# Nanobody substitutions against FliS

The target is the flagellar secretion chaperone FliS from Clostridia.

Target sequence: MNNYGYQNYKQQSISTMTSGELLTLLFDESAKRLTKAEMAVKAENYPEFEACMNRVSEIIRYLDSTLDKTYSIGQEISKLYEYFQFQIARIKAGRNIELIQNLRSMLLDLKNTFKEADRITQAELVKN

Starting nanobody, numbered sequentially along the chain: EVQLVESGGGLVQPGGSLRLSCAASGFTFSEAIMGWFRQAPGQEREFVAAIIVALDITDYSDSAEGRFTISRDNAKNTVYLQMNSLKPEDTGVYFCARLEISRGRVIPDVWGQGTQVTVSS

Co-folded model of the target and the binder:
């Protein structure tokens, strides 16, 4: 790991995103699409509603693909993403605004959890 | 062999525009995270913009936000950086990079050779 350690030092002097910031982008995009989906239901624009929900599903599928499922935490997060897909299916079937709001809230809560974990990790690296 | 080839740099006056291109080969472009970085003389490379190619989801540094746009063309395996309202502070060598998730960060693992951008009167 000597070369990898040296590369990490050089990369840390470059302003790059953390994995937590990457997740923040994806959760924020999903939340925006859910807001658009809610507006589309209210406007009876069902093609737009379907497109928004399909986009959220696509983002969650990508998130699942980034997990290291050889670890138990990765498997637990994957089960949570599977639950989100189930909620998306329910939302698409019933066009239920309350379920849209609930899913958006859960995604934002998960975003904040990853963001806080990332902040703690970066503070640990700086102290070293 | 993974290769990234930048083009489109040049000399431009303040307020002008340039479009940089990065042709990629040797990997599955549609599954990649791609980024642009820049390096002024005597400075470290700094992040400019990134794109998750599969999702067309982008992120920008504070200095790029609102002025620069990263985009991609999957058919050409190419990433672009449209730079508008250029300032002398934007002068530097612009590098395309492929990014990967490693040890809690999204970091460059392959770099292009760079293309010079000079913003001067």
């Amino acid at each position: 790991m000597n070369n990898y350690g040296y590369q990490n030092y050089k990369q840390q002097s470059i302003s790059t995103m953390t994995s937590g910031e990457l997740l923040t982008l994806l959760f924020d995009e999903s939340a925006k699409r859910l807001t658009k989906a809610e507006m589309a239901v209210k406007a009876e624009n069902y093609p737009e509603f379907e497109a928004c929900m399909n986009r959220v599903s696509e983002i969650i599928r990508y998130l699942d693909s980034t997990l290291d499922k050889t670890y138990s935490i990765g498997q637990e997060i994957s089960k949570l993403y599977e639950y989100f897909q189930f909620q998306i299916a329910r939302i698409k079937a019933g066009r239920n605004i309350e379920l849209i709001q609930n899913l958006r809230s859960m995604l934002l809560d998960l975003k904040n959890t990853f963001k806080e974990a990332d902040r703690i990790t970066q503070a640990e690296l700086v102290k070293n | 062999e993974v290769q990234l080839v930048e083009s489109g740099g040049g000399l431009v006056q303040p307020g002008g525009s340039l479009r940089l291109s990065c042709a990629a080969s040797g990997f599955t472009f549609s599954e990649a995270i791609m980024g642009w970085f820049r390096q002024a003389p005597g400075q470290e490379r700094e992040f400019v913009a990134a794109i998750i190619v599969a999702l067309d989801i982008t992120d920008y540094s504070d200095s790029a936000e609102g002025r620069f746009t990263i985009s991609r063309d999957n058919a050409k395996n190419t990433v672009y950086l449209q730079m508008n309202s250029l300032k002398p502070e934007d002068t530097g060598v612009y590098f395309c990079a492929r990014l990967e998730i490693s040890r809690g960060r999204v970091i460059p693992d392959v770099w292009g050779q760079g293309t010079q951008v000079t913003v001067s009167s």

All structures and binding effects here are computed, not measured.

## Variant 1: I52F, G104H

In the binder's CDR2, Ile52 packs against target Leu22, Leu26 and Tyr62. In CDR3, Gly104 hydrogen-bonds to target Ser19. The substitutions are predicted to boost affinity, and this variant becomes the template for further changes.

Phe52 also reaches target Leu25, while His104 keeps a Ser19 bond and adds target Asp118 and Thr121. Either added contact may help, though the pose also shifts.

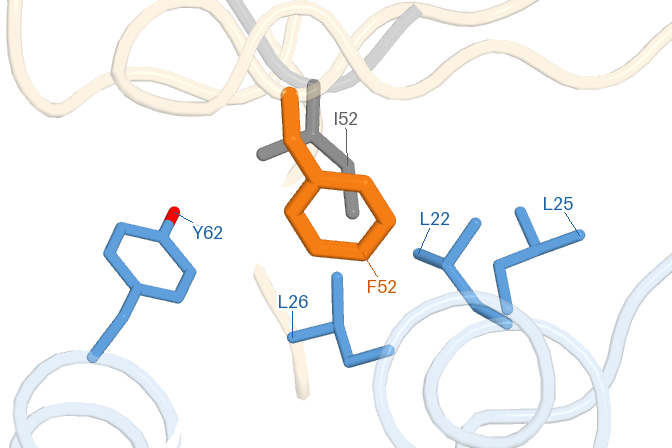
I52F, with the old side chain gray, the new one orange, and target Leu22, Leu25, Leu26 and Tyr62 blue. In every panel, a dashed line is a polar contact in that particular model; only those that persist from model to model count as bonds in the text.

## Variant 2: L55Q, I57W

Binder Leu55 touches target Leu26, Glu58, Ile59 and Tyr62, and binder Ile57 touches target Leu26, Glu29 and Ile59. Following these substitutions, FliS is expected to be bound far worse than by the template.

No reliable pose emerges. Glutamine may be too polar for this largely hydrophobic patch, or tryptophan too bulky.

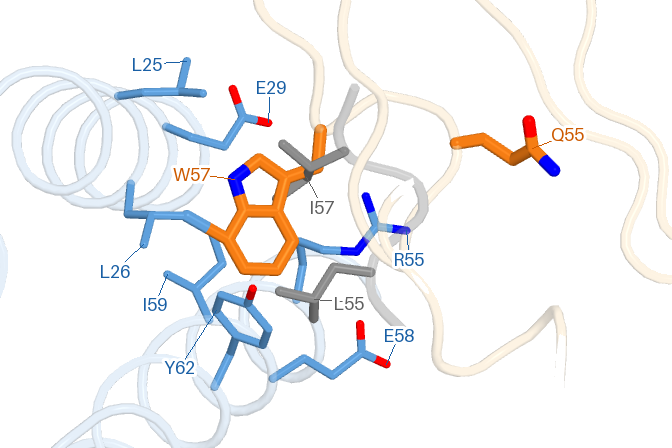
I57W and L55Q near target Leu26, Glu29, Ile59 and Tyr62.

## Variant 3: F52I, D59Y, I101V

Binder Phe52 and Asp59 both touch target Leu25, and binder Ile101 meets target Leu23 and Thr66. Carrying these substitutions, the nanobody is predicted to be a stronger binder, and it becomes the template.

The pose shifts. Ile52 regains its original contacts, Tyr59 lies against target Met17, and Val101 only grazes target Ser19 and Leu22. An aromatic ring plausibly suits methionine better than a carboxylate does, but its contribution is not isolated.

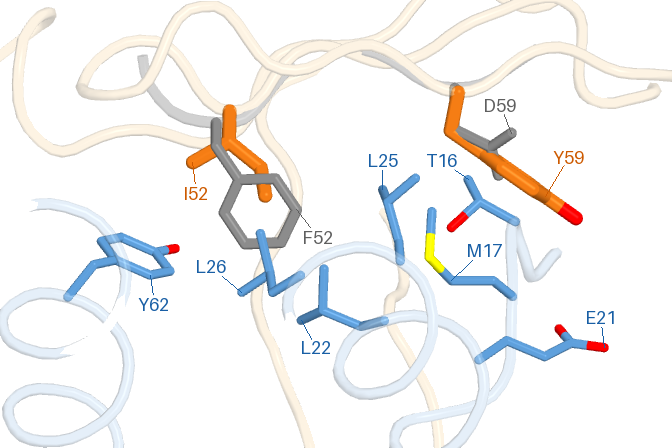
F52I and D59Y near target Met17, Leu22, Leu25 and Tyr62.

## Variant 4: H104S, P108V

Binder His104 bonds through its backbone to target Ser19, and binder Pro108 rests on target Ile14. The substitutions compromise predicted affinity.

Ser104 keeps the Ser19 bonds and adds one to target Gln122, whereas Val108 makes no lasting contact. Losing proline's packing or rigidity may be the cost.

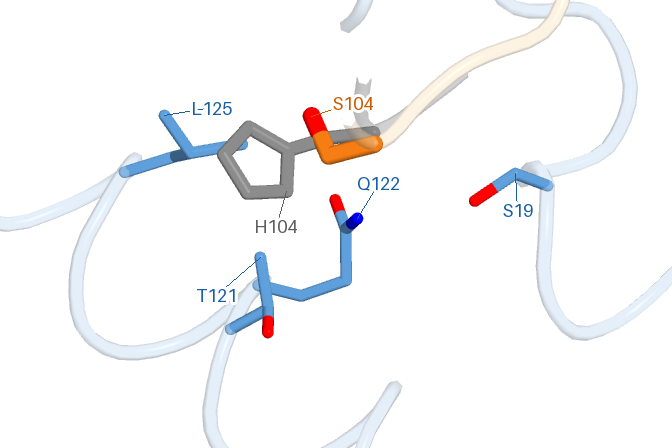
H104S near target Ser19, Thr121 and Gln122.

## Variant 5: L55W, R105T, V106Q

Binder Leu55 packs against target Ile59 and Tyr62. Binder Arg105 bonds to target Ser15 and Gln122, and binder Val106 contacts target Thr16, Met17 and Leu22. After these substitutions, modelled binding is far worse than the template's.

The binder cannot be placed with confidence. Crowding at position 55, lost arginine bonds or a polar group at 106 could each contribute.

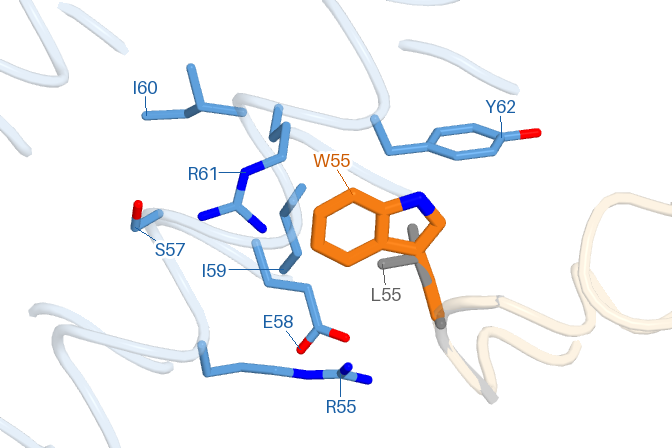
L55W laid onto the template's pose, near target Glu58, Ile59 and Tyr62.

## Variant 6: I33L, H104G, V106I

Binder Ile33, in CDR1, brushes target Tyr62, while binder His104 and Val106 pair with the target backbone at Thr16, Met17 and Ser19. With these substitutions, the nanobody is predicted to be a weaker binder than the template.

Leu33 has no stable contact. Ile106 keeps valine's packing but loses the backbone pairing with Thr16, and several CDR3 bonds to Ser19 disappear. The loop may sit less well.

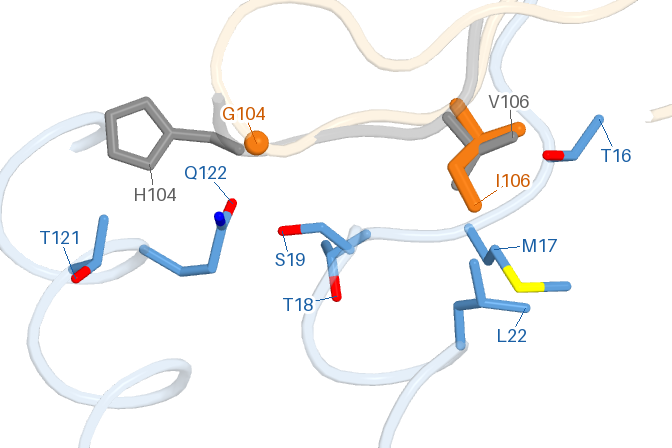
V106I and H104G near target Thr16, Met17, Ser19 and Leu22.

## Variant 7: R103Y, V106W, I107N

Binder Arg103 bonds to target Ser19, binder Val106 pairs with target Thr16 and Met17, and binder Ile107 touches target Gln12 and Ser15. The substitutions severely compromise computed affinity.

In a shifted pose, Tyr103 reaches target Ile73 and Asn107 has no steady partner. Trp106 meets target Leu22, Leu23 and Leu26 without the backbone pairing, suggesting that new hydrophobic contacts cannot make up for a displaced loop.

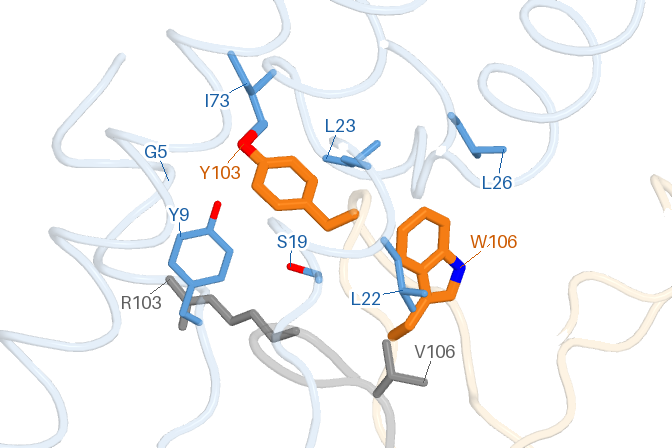
V106W and R103Y near target Leu22, Leu23, Leu26 and Ile73.

## Variant 8: I52A, L55I, D56M

Binder Ile52 and Leu55 both lean on target Tyr62, while binder Asp56 grazes target Arg55. Following these substitutions, FliS is predicted to be bound far worse than by the template.

No dependable complex is modelled. Alanine may leave a gap, and isoleucine's earlier branch may fit poorly where leucine sat.

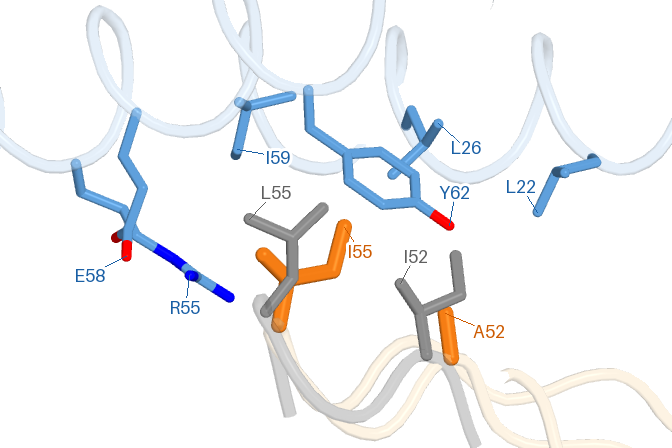
L55I and I52A near target Leu22, Leu26, Ile59 and Tyr62.

## Variant 9: H104G, I107S

Binder His104 holds target Ser19 through its backbone, and binder Ile107 touches target Gln12 and Ser15. Carrying both substitutions, the nanobody is expected to be a stronger binder, and it becomes the template.

Gly104 keeps its Ser19 bonds, although its neighbours lose theirs, and Ser107 only skims target Ile14 and Ser15. Binder Tyr59 gains packing and a hydrogen bond with target Thr16, and binder Leu55 reaches target Leu26. The benefit may therefore be indirect.

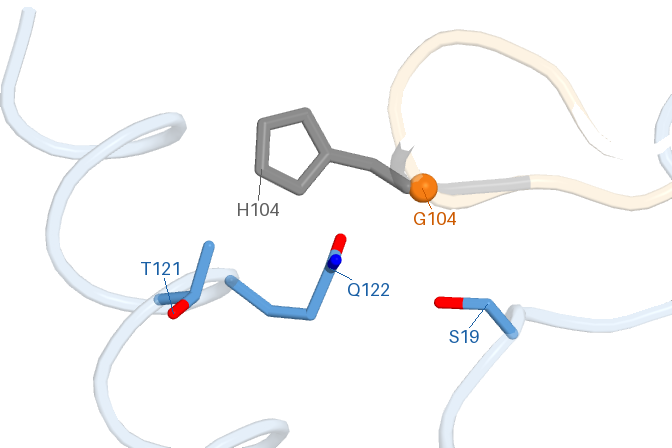
H104G near target Ser19, Thr121 and Gln122.

## Variant 10: I52P, R105G, P108G

Binder Ile52 covers target Leu22, Leu26 and Tyr62, binder Arg105 bonds to target Gln122, and binder Pro108 touches target Ile14. The substitutions sharply reduce predicted affinity.

The pose is unresolved. Proline may distort CDR2, while two glycines remove side chains and could loosen CDR3.

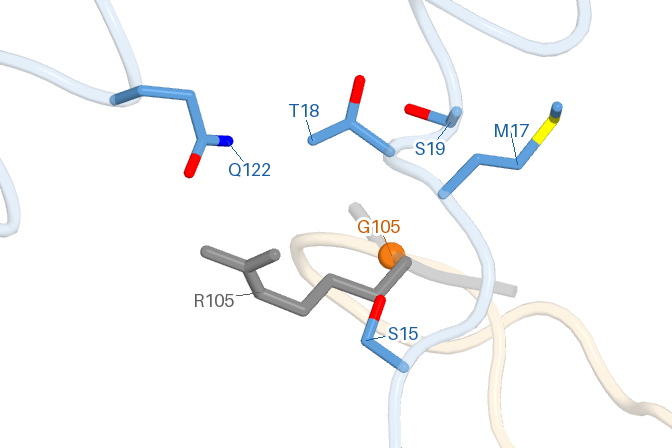
R105G laid onto the template's pose, near target Ser15 and Gln122.

## Variant 11: I52E, A54Y, G104Y

Binder Ile52 and Ala54 touch target Tyr62, and binder Gly104 bonds to target Ser19. After these substitutions, FliS is expected to be held far less well than by the template.

No convincing pose results. A charge among the target's leucines is a likely penalty, and either tyrosine could add crowding.

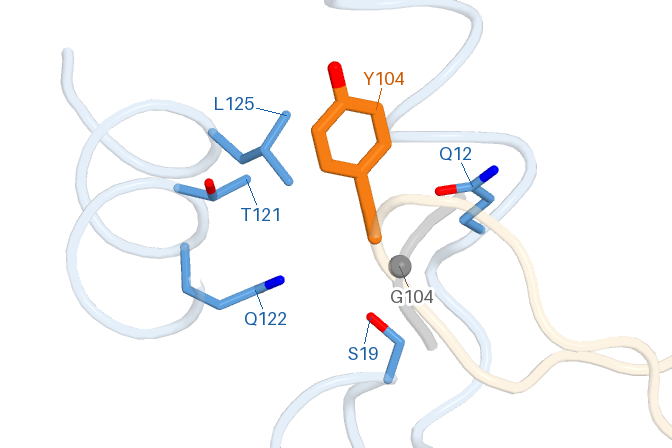
G104Y near target Ser19, Thr121, Gln122 and Leu125.

## Variant 12: L55Q, S107N

Binder Leu55 sits among target Leu26, Glu58, Ile59 and Tyr62, whereas binder Ser107 hardly meets the target. Carrying this pair, the nanobody is predicted to be a far weaker binder than the template.

Its placement is uncertain. Since position 107 makes so little contact, losing leucine's hydrophobic packing is the likelier cause.

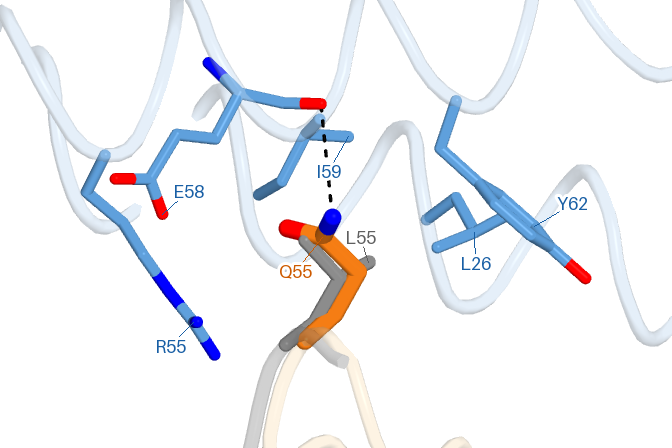
L55Q near target Leu26, Glu58, Ile59 and Tyr62.

## Variant 13: I57F, Y59D, G104S

Binder Ile57 touches target Leu25, Leu26, Glu29 and Ile59. Binder Tyr59 covers target Thr16 and Met17, and binder Gly104 bonds to target Ser19. The substitutions greatly compromise modelled affinity.

The pose shifts: Phe57 loses target Ile59, Asp59 moves to target Ile14, and Ser104 retains backbone pairing with Ser19. Binder Phe37 loses target Ile14 and Thr16, so disturbed packing may extend to the framework.

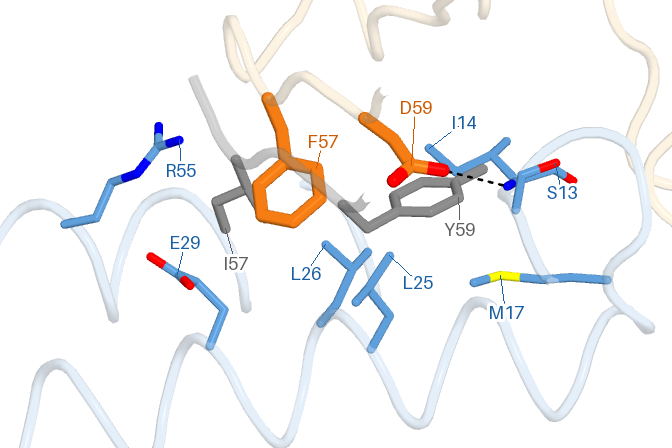
I57F and Y59D near target Ile14, Met17, Leu25 and Leu26.

## Variant 14: I33N, S107H, P108V

Binder Ile33 and Ser107 touch the target only lightly, while binder Pro108 rests on target Ile14. Following these substitutions, computed binding is far worse than the template's.

There is no trustworthy pose to explain this. P108V also features in variant 4, which hints that the proline matters.

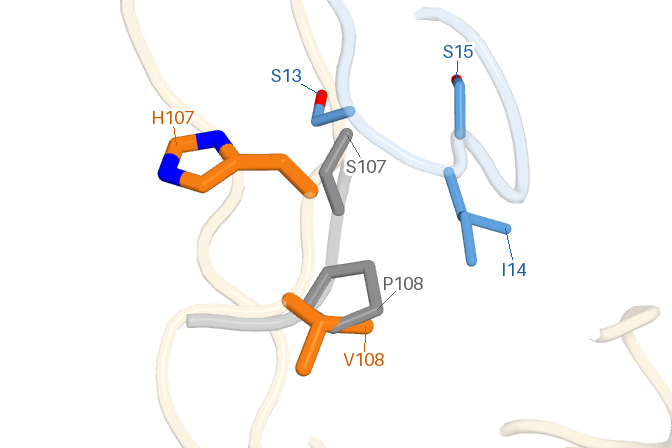
S107H and P108V laid onto the template's pose, near target Ser13, Ile14 and Ser15.

## Variant 15: L55R, G104N

Binder Leu55 packs against the target's helices and bonds through its backbone to target Arg55. Binder Gly104 bonds to target Ser19. With both replaced, the nanobody is expected to be a much weaker binder than the template.

No clear binding mode appears. Despite nearby target Glu58, arginine probably suits this hydrophobic site poorly.

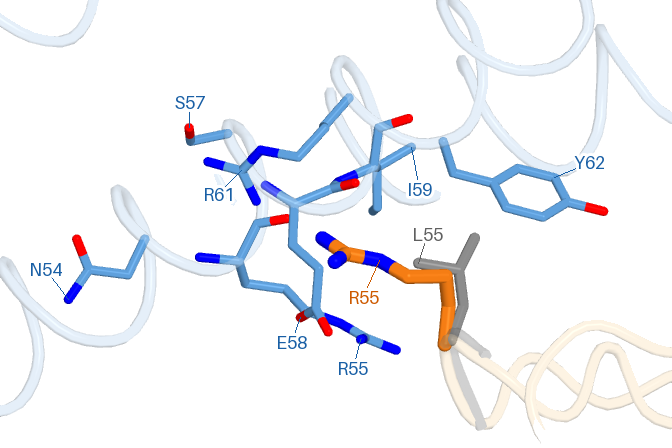
L55R laid onto the template's pose, near target Arg55, Glu58, Ile59 and Tyr62.

## Variant 16: Y59D, V101I

Binder Tyr59 engages target Thr16 and Met17, and binder Val101 brushes target Ser19 and Leu22. Restoring both starting residues severely compromises predicted affinity.

Ile101 packs against Leu22, but Asp59 finds no steady partner. Binder Arg105 loses its bond to target Gln122, and binder Val106 its backbone pairing with Thr16. The contacts point to the missing tyrosine, though the two substitutions are not separated.

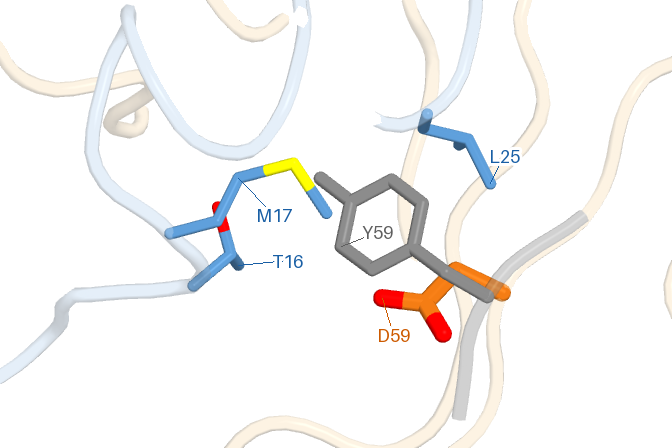
Y59D near target Thr16, Met17 and Leu25.

## Variant 17: I57F, R105G, V106L

Binder Ile57 lies against target Leu25, Leu26, Glu29 and Ile59. Binder Arg105 bonds to target Gln122, and binder Val106 packs against target Met17 and Leu22. Following these substitutions, FliS is predicted to be bound far worse than by the template.

No reliable pose is found. The larger side chains may overfill close-fitting sites, and glycine cannot replace arginine's reach.

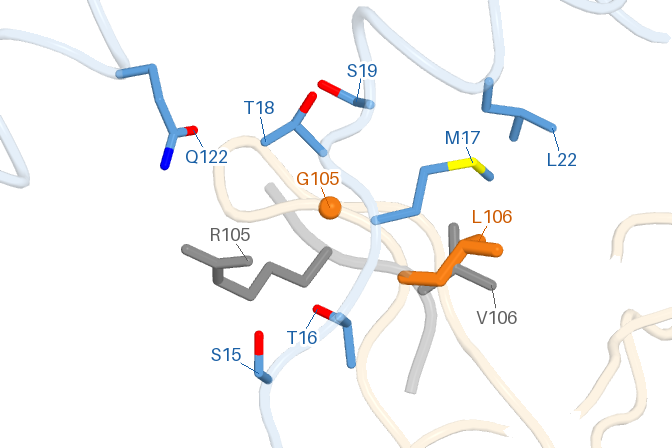
V106L and R105G near target Thr16, Met17, Leu22 and Gln122.

## Final design

Variant 9 is the best overall. It differs from the start by D59Y, I101V and I107S, and is predicted to bind far better, with a confidently modelled interface.

Final sequence: EVQLVESGGGLVQPGGSLRLSCAASGFTFSEAIMGWFRQAPGQEREFVAAIIVALDITYYSDSAEGRFTISRDNAKNTVYLQMNSLKPEDTGVYFCARLEVSRGRVSPDVWGQGTQVTVSS

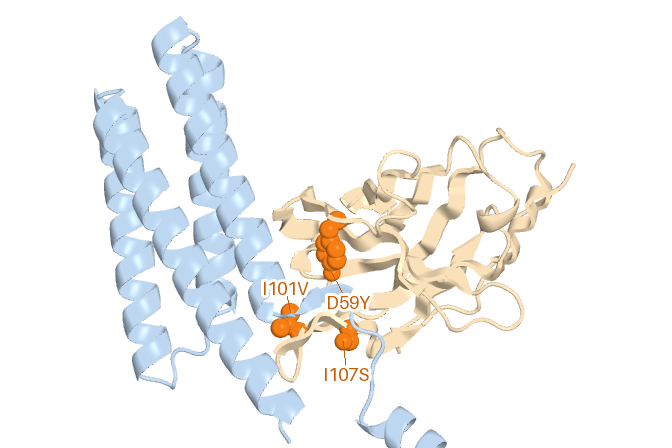
The final complex, with the target pale blue, the binder pale orange and side chains that differ from the start as orange spheres.

## What FliS wants from a binder

Against the target's helical patch of Leu22, Leu25, Leu26, Ile59 and Tyr62, the predictions favor medium aliphatic side chains: binder Ile52, Leu55 and Ile57. Every variant replacing Leu55 loses a reliable pose, although each also carries other substitutions.

Along target Ile14 to Ser19, they favor backbone pairing through binder Gly104 and a compact Val106, with binder Arg105 reaching target Gln122. Binder Pro108 and framework Phe37, Arg45 and Trp111 surround target Ile14. Tyrosine at binder position 59 offers packing and a hydrogen bond, and is favored together with Val101. Binder position 107 needs little contact, and serine suffices.

The predictions argue against polar or charged residues at binder positions 52 and 55, aromatics at 57, aspartate at 59, larger side chains at 106, and losing Arg105 or Pro108. All of these preferences are inferred from substitutions made in combination.